# Designing a minibinder against a HicB family protein

The surface this binder covers on its target, a HicB family protein, runs from a helix across neighbouring strands to a short loop. The helix and loop carry acidic side chains, while the strands present a mixture of polar and nonpolar groups.

Target sequence: MGYLKYKGYTGSVEYSEEDKCLFGKVQGMAKDSITYEGSTVEELTKDFEEAIDDYLALCEEKGIEPRKPYSGVLNVRLTPEIHSGAAIAAQKEGITINAFIKNAVARALGMVL

Starting binder, 80 residues: SRRLVLVFDENMRPRGRRLLERVERVAAEEGVRAERHLVPLEEVERLAERHRAEGAVVITGADALIPTPPELKARIERAR

A model of the two together, with the target as the first chain:
């Protein structure tokens, strides 16, 4: 699978048979993302870069911090049972609940921290 | 059927104009009449919210969060 990369953003490349065009969206930006399109790879790449530049310019104009994909920070909704279990386990290990959750996810992904 | 309302910056960048023209072309292909409103950038969100409150399907170019071609068609179909 090919990806576009620009200024720290990564974007997908997809094809719409119905519209006869290439398109994509920036990955890791939640529900509403920066999107782009083009008839060729060259046009798609240009539109991707322009979309990001336009987004950054708009953020600067509004005085807001641009969202970054995969910042390492996210909100997670846990059940009360999982929340308490994670807190207790973290305390037993002498680490924060954030560290416990991070380690658990890393293990699930087969990663060594 | 619901109204399809397009609210765009009157001084939009060339990329925004390309989106507006594409939305109008796709709407025509789907048999949906699109209402075009070009307003100052600072008014776009206010006008868009007013039309949404009236039940319209609204597409804007005020932010960089522009629908992909499949998402655009889905929004236009909701106005049919």
């Amino acid at each position: 699978m090919g990806y576009l990369k620009y200024k720290g953003y990564t974007g997908s490349v997809e094809y719409s048979e119905e519209d006869k065009c290439l398109f994509g969206k920036v990955q890791g930006m939640a529900k509403d993302s920066i999107t782009y399109e083009g008839s060729t790879v060259e046009e798609l790449t240009k539109d991707f870069e322009e979309a990001i530049d336009d987004y950054l310019a708009l953020c600067e104009e509004k005085g807001i911090e641009p969202r970054k994909p995969y910042s390492g920070v996210l909100n997670v909704r846990l059940t009360p049972e999982i929340h308490s279990g994670a807190a207790i386990a973290a305390q037993k290990e002498g680490i924060t609940i954030n560290a416990f959750i991070k380690n658990a996810v890393a293990r699930a992904l087969g990663m060594v921290l | 059927s619901r109204r399809l309302v397009l609210v765009f910056d009157e001084n939009m960048r060339p990329r925004g104009r390309r989106l507006l023209e594409r939305v109008e072309r796709v709407a025509a292909e789907e048999g949906v009449r699109a209402e075009r409103h070009l307003v100052p950038l600072e008014e776009v969100e206010r006008l868009a919210e007013r039309h949404r409150a009236e039940g319209a399907v609204v597409i804007t170019g005020a932010d960089a969060l522009i629908p992909t071609p499949p998402e655009l068609k889905a929004r236009i179909e909701r106005a049919r």

All structures and outcomes here are predictions, untested by experiment. Each design makes replacements in the binder and is compared with the running best.

## The target backbone around S33 and T35

The starting binder cannot be placed reliably, so its L65 and I66, in helix 3, have no assignable partners. With L65N/I66S it is a better predicted binder and becomes the running best. Both new residues hydrogen bond through their backbones to that of target S33. Polar side chains probably suit this close approach, though the credit cannot be divided.

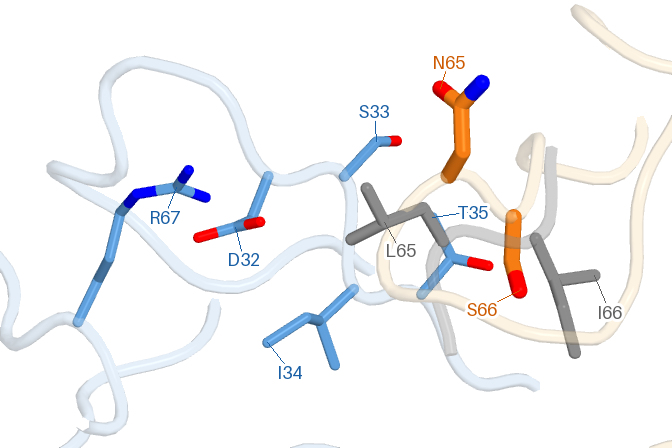
L65N/I66S near target D32, S33, I34 and T35, with old side chains gray, new ones orange and target residues blue. The close-ups each come from a single predicted structure, whose polar contacts are dashed; a bond that most other predictions lack is treated as absent in the text.

L41K/S66T changes a helix 2 leucine resting against target L58 and E61, and the serine bonded to target S33. The design ranks about level and is not kept. K41 forms a salt bridge with target E61, and T66 adds hydrogen bonds to target T35. These gains may merely offset the lost leucine packing.

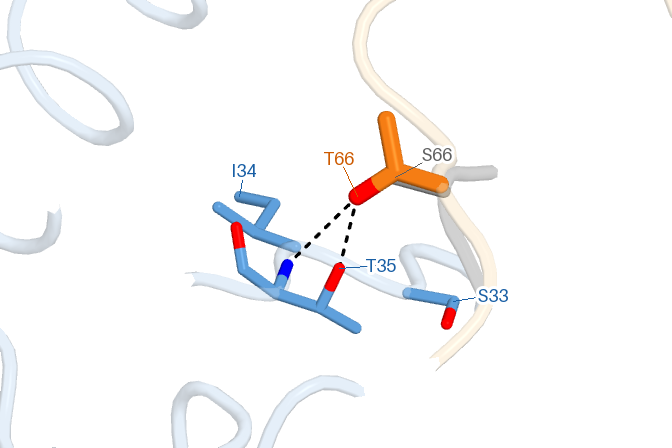
S66T beside target S33, I34 and T35.

R13N/R22K/N65Q/P70I alters arginines paired with target D54 and E37, the asparagine at target S33, and a proline against target F23. The predicted effect is strongly negative. No reliable complex emerges, so lost charge pairing at binder position 13 is only one possible cause.

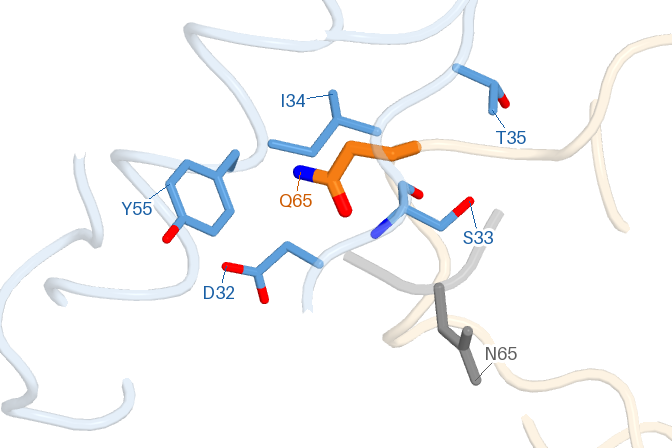
N65Q, laid onto the earlier design's pose, near target D32, S33, T35 and Y55.

In A64P/S66I, the alanine being replaced touches target D32 and Y55, and both old residues bond to the backbone of target S33. This design ranks lower. P64 preserves the alanine's contacts, whereas I66 trades target S33 for a hydrogen bond to T35, and binder R13 shifts its salt bridge from target D54 to E61. The isoleucine seems the likelier cause.

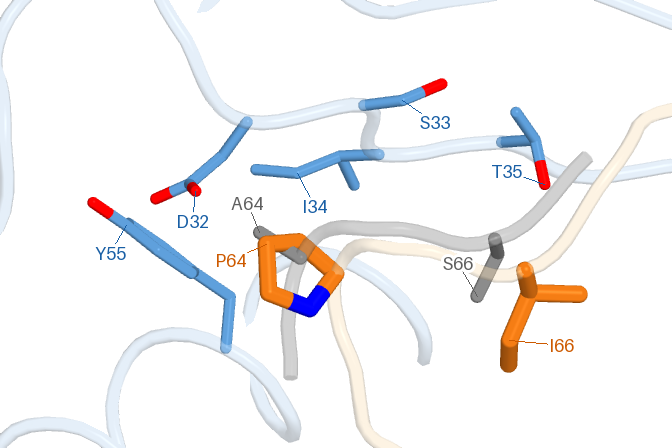
A64P/S66I with target D32, S33, T35 and Y55.

## The acidic loop, the acidic helix and the strands between

K73R replaces a helix 4 lysine that forms a salt bridge with target E18. The modelled interaction gets much stronger, and this becomes the running best. R73 pairs with target D19 as well as E18, plausibly because its broad guanidinium group can span adjacent carboxylates. Across the interface, binder R13 also picks up target E61.

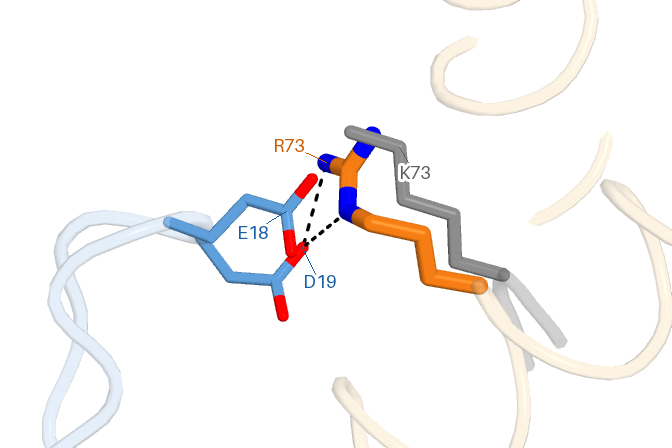
K73R facing target E18 and D19.

R13G/N65G/T68M/P69M spans the site. R13 pairs with target D54 and E61, N65 meets target D32 and S33, T68 lies on target F23, K25 and T35, and P69 covers target D19, C21, F23 and E37. The result is a far poorer predicted binder, with no dependable placement. Adding glycines and removing a proline may loosen the backbone, on top of the lost charge.

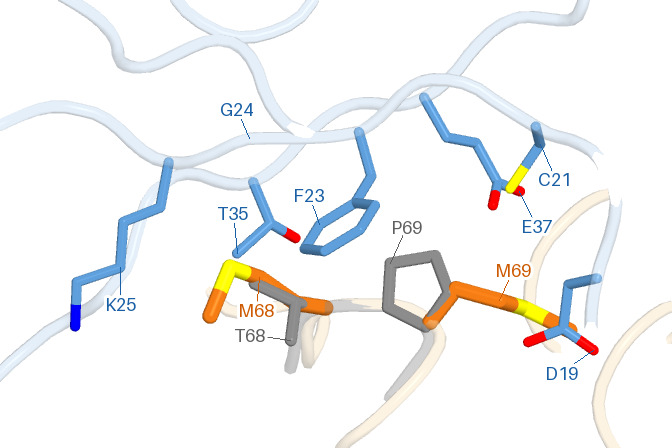
T68M/P69M over target C21, F23, K25, T35 and E37.

R13D/R18Y/R22E/A64I replaces the alanine at target Y55 and three arginines: R13 at target D54 and E61, R18 at target D47 and E50, and R22 at target E37. It ranks far lower and has no well-defined binding mode. Carboxylates at binder positions 13 and 22 would be expected to repel the acids that arginine attracted.

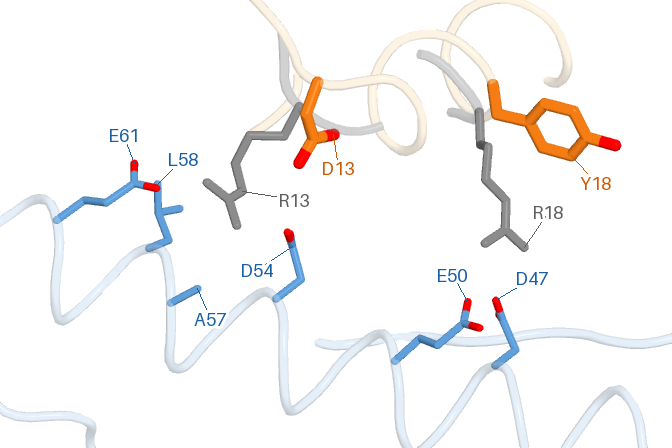
R13D/R18Y, superposed on the earlier design's pose, along target D47, E50, D54 and E61.

R13V/R15E/R22H/N65G revisits the partners of target D54, E61, E37 and S33. It also changes R15 in helix 1, which bonds to the backbone of target T35, pairs with D47 and leans on A51 and D54. The predicted effect is large and negative, leaving the binder's position uncertain. Removing so much positive charge opposite an acidic surface is a likely reason.

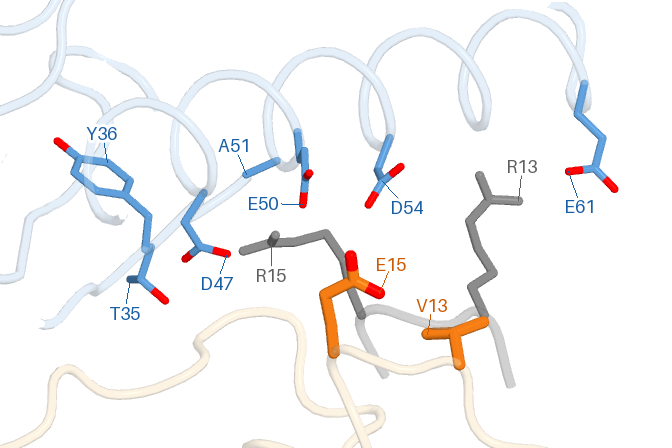
R13V/R15E near target T35, D47, A51, D54 and E61.

S66Y/P67L/P69K/P70W rewrites the approach to helix 4. S66 bonds to target S33 and T35, the P67 backbone to target T35, and both P69 and P70 sit against target F23. The modelled interaction gets much weaker. L67 and W70 keep their predecessors' contacts, but Y66 exchanges hydrogen bonds for packing, and K69 pairs with target E37 while leaving C21 and F23. The new contacts apparently do not repay those losses.

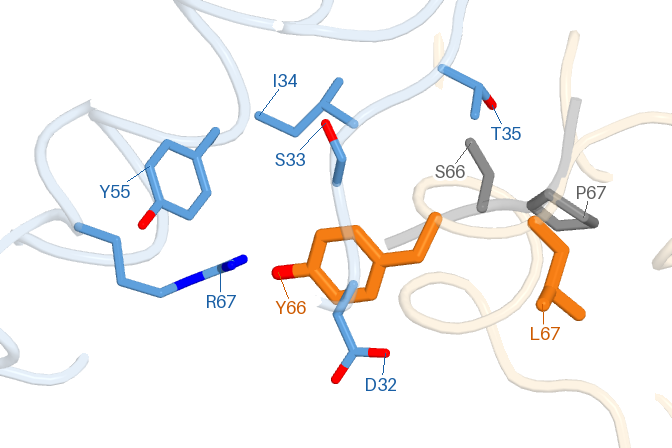
S66Y/P67L beside target D32, S33, I34 and T35.

R22F/R73M puts nonpolar residues in place of the arginines at target E37 and at target E18 and D19. This is a much poorer predicted binder, for which no trustworthy complex appears. Neither side chain can form a salt bridge, suggesting that bulk alone is not enough at one or both sites.

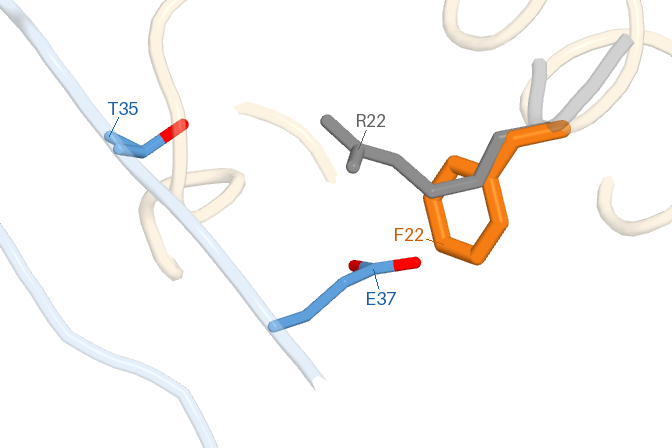
R22F, placed on the earlier design's pose, near target T35 and E37.

## Binder helix 3 and the turn into helix 4

S66D/T68N changes the serine bonded to target S33 and T35 and the threonine lying over target F23, K25 and T35. The design ranks far lower and cannot be positioned with confidence. An aspartate close to target D32 may be repelled, although the asparagine could also contribute.

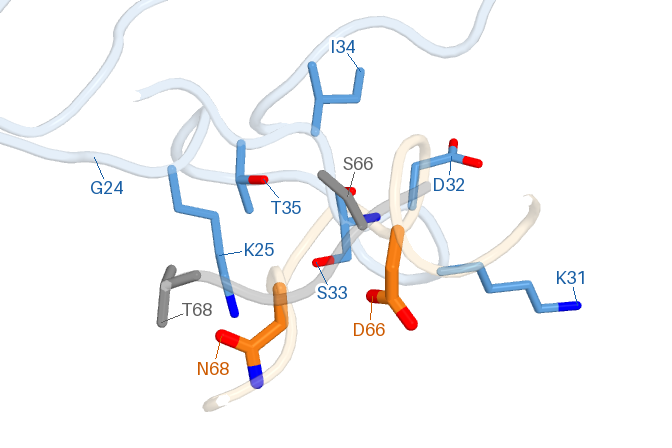
S66D/T68N, laid onto the earlier design's pose, with target K25, D32, S33 and T35.

R13T/N65A/S66L/P67L replaces the arginine at target D54 and E61, plus three residues running along target D32, S33 and T35. The predicted effect is strongly negative. T13 hydrogen bonds to target D54 but does not reach E61, and L66 only rests against target D32 and S33. A65 and L67 make backbone bonds to target T35, so the losses at binder positions 13 and 66 are the more plausible causes.

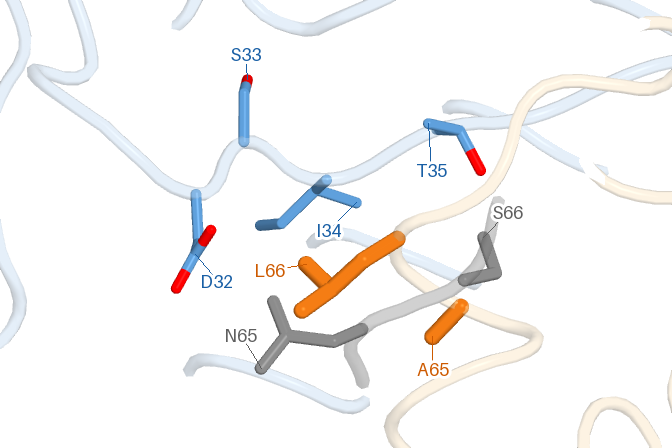
N65A/S66L near target D32, S33, I34 and T35, with the old binder laid onto the new pose.

N65D/S66E places acids where neutral side chains meet target D32, S33 and T35. The modelled interaction gets weaker. E66 still hydrogen bonds to target S33 and T35, but D65 only grazes target S33. Added negative charge beside target D32 is probably unwelcome.

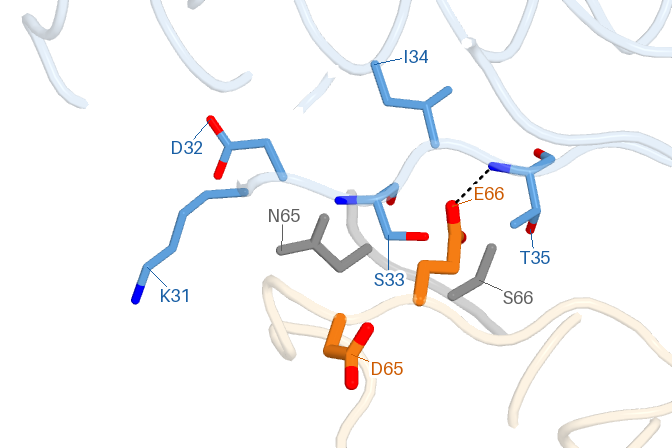
N65D/S66E alongside target K31, D32, S33 and T35.

A64Y/R73Y substitutes tyrosine for the alanine at target Y55 and the arginine at target E18 and D19. It ranks far lower. Y64 actually spreads further, over target D32, Y55 and L58, while Y73 touches target E18 without charge pairing. Given what K73R did alone, losing the arginine is the natural suspect, though binder N65 also loses packing.

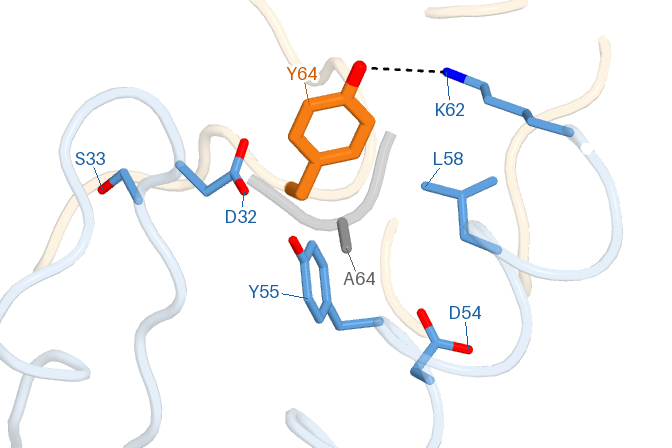
A64Y among target D32, S33, Y55 and L58.

In T60D/P67L/T68P/E77R, T60 is a strand residue with no consistent partner, P67 bonds to target T35, T68 covers target F23, K25 and T35, and E77 in helix 4 sits near the like charge of target E18. This is a better predicted binder, and all four replacements pass into the running best. R77 now forms a salt bridge with target E18, P68 lies on target F23 and K25, and binder N65 pairs backbones with target T35. D60 and L67 make little contact. Turning repulsion into attraction is an appealing explanation, but E77R is never tested alone.

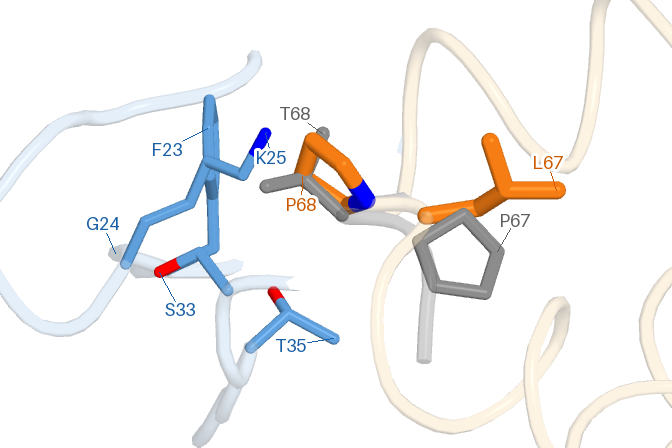
P67L/T68P by target F23, K25, S33 and T35.

L67P restores proline where the leucine only brushes target T35. The modelled interaction gets much weaker. Proline makes equally little contact, so its own packing does not explain the drop. However, binder N65 loses its backbone bond to target T35, and binder P68 shifts from target K25 to T35. Since earlier running bests carry P67 beside T68, the trouble may be the stiffness of four consecutive prolines.

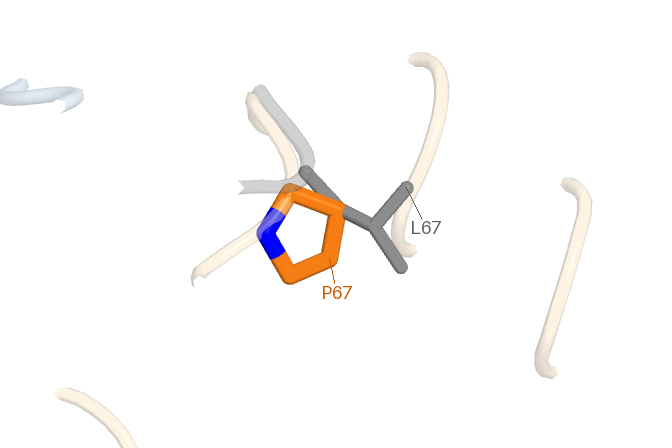
L67P in the binder, with no target residue near enough to be drawn.

V26I/S66L changes a helix 1 valine without a regular target partner and the serine, now only lightly touching target K25, S33 and T35. The predicted effect is large and negative. I26 still makes no lasting contact, while L66 presses on target D32 and S33. Bulk at position 66 again looks unsuitable, although I26 could disturb the binder's own fold.

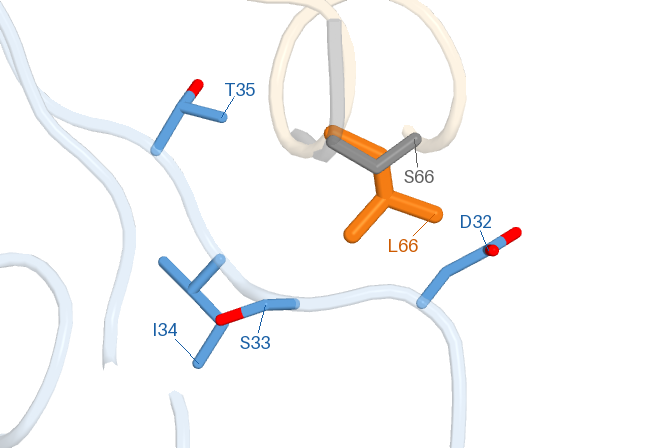
S66L against target D32, S33, I34 and T35.

## The target helix and the F23 patch

R13E/R18K replaces the arginine that pairs with target D54 and E61 while lying on A57 and L58, and the one paired with target E50. The design is a far poorer predicted binder. K18 forms salt bridges with target D47 and E50, but E13 has no stable partner, which points to the charge reversal as the main cost.

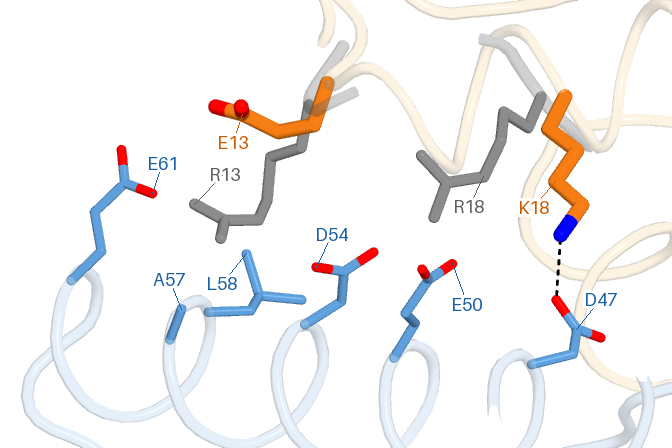
R13E/R18K along target D47, E50, D54, L58 and E61.

P68T returns threonine to the loop position over target F23 and K25. The predicted effect is about neutral, and the running best keeps proline. T68 covers the same residues, while binder L67 gains a backbone bond to target T35 and binder E71 pairs with target K25. Proline at 68 therefore seems unnecessary for the earlier four-replacement gain.

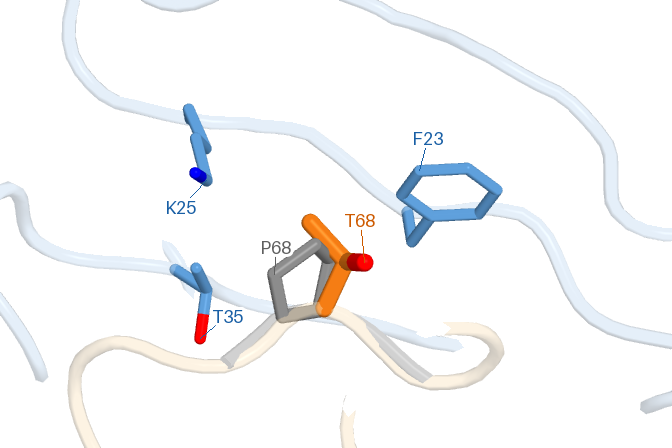
P68T over target F23, K25 and T35.

## The interface as a whole

The best design carries T60D/L65N/I66S/P67L/T68P/K73R/E77R. It ranks far higher than the start and has a confidently predicted interface.

Final sequence: SRRLVLVFDENMRPRGRRLLERVERVAAEEGVRAERHLVPLEEVERLAERHRAEGAVVIDGADANSLPPPELRARIRRAR

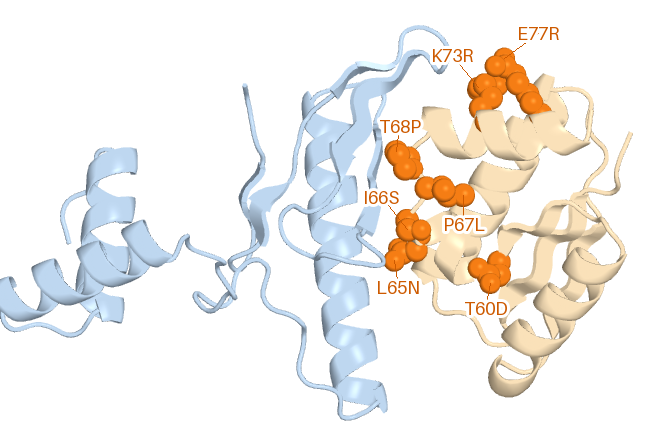
The final complex, with the target pale blue, the binder pale orange and side chains that differ from the start as orange spheres.

The predictions favor positive charge across this acidic surface. Binder R13, R15 and R18 engage the target helix from D47 to E61, binder R22 and R25 meet target E37, and binder R73 and R77 pair with target D19 and E18. Arginine over lysine at 73 is the only gain isolated by a single replacement; the case for the other arginines rests on grouped replacements or contacts alone.

In the middle, the predictions favor neutral polar residues along target S33 to T35: asparagine at binder position 65 and serine, or perhaps threonine, at 66. Compact residues cover target F23, with proline or threonine at binder position 68 and prolines at 69 and 70. Leucine is much preferred to proline at 67 when 68 is proline.

The changes to avoid, on these predictions, are stripping out or reversing the interface arginines, putting acids at 65 and 66, and placing a large side chain at 66. Extra contacts alone are a poor guide, since several designs gain packing or hydrogen bonds and rank no higher.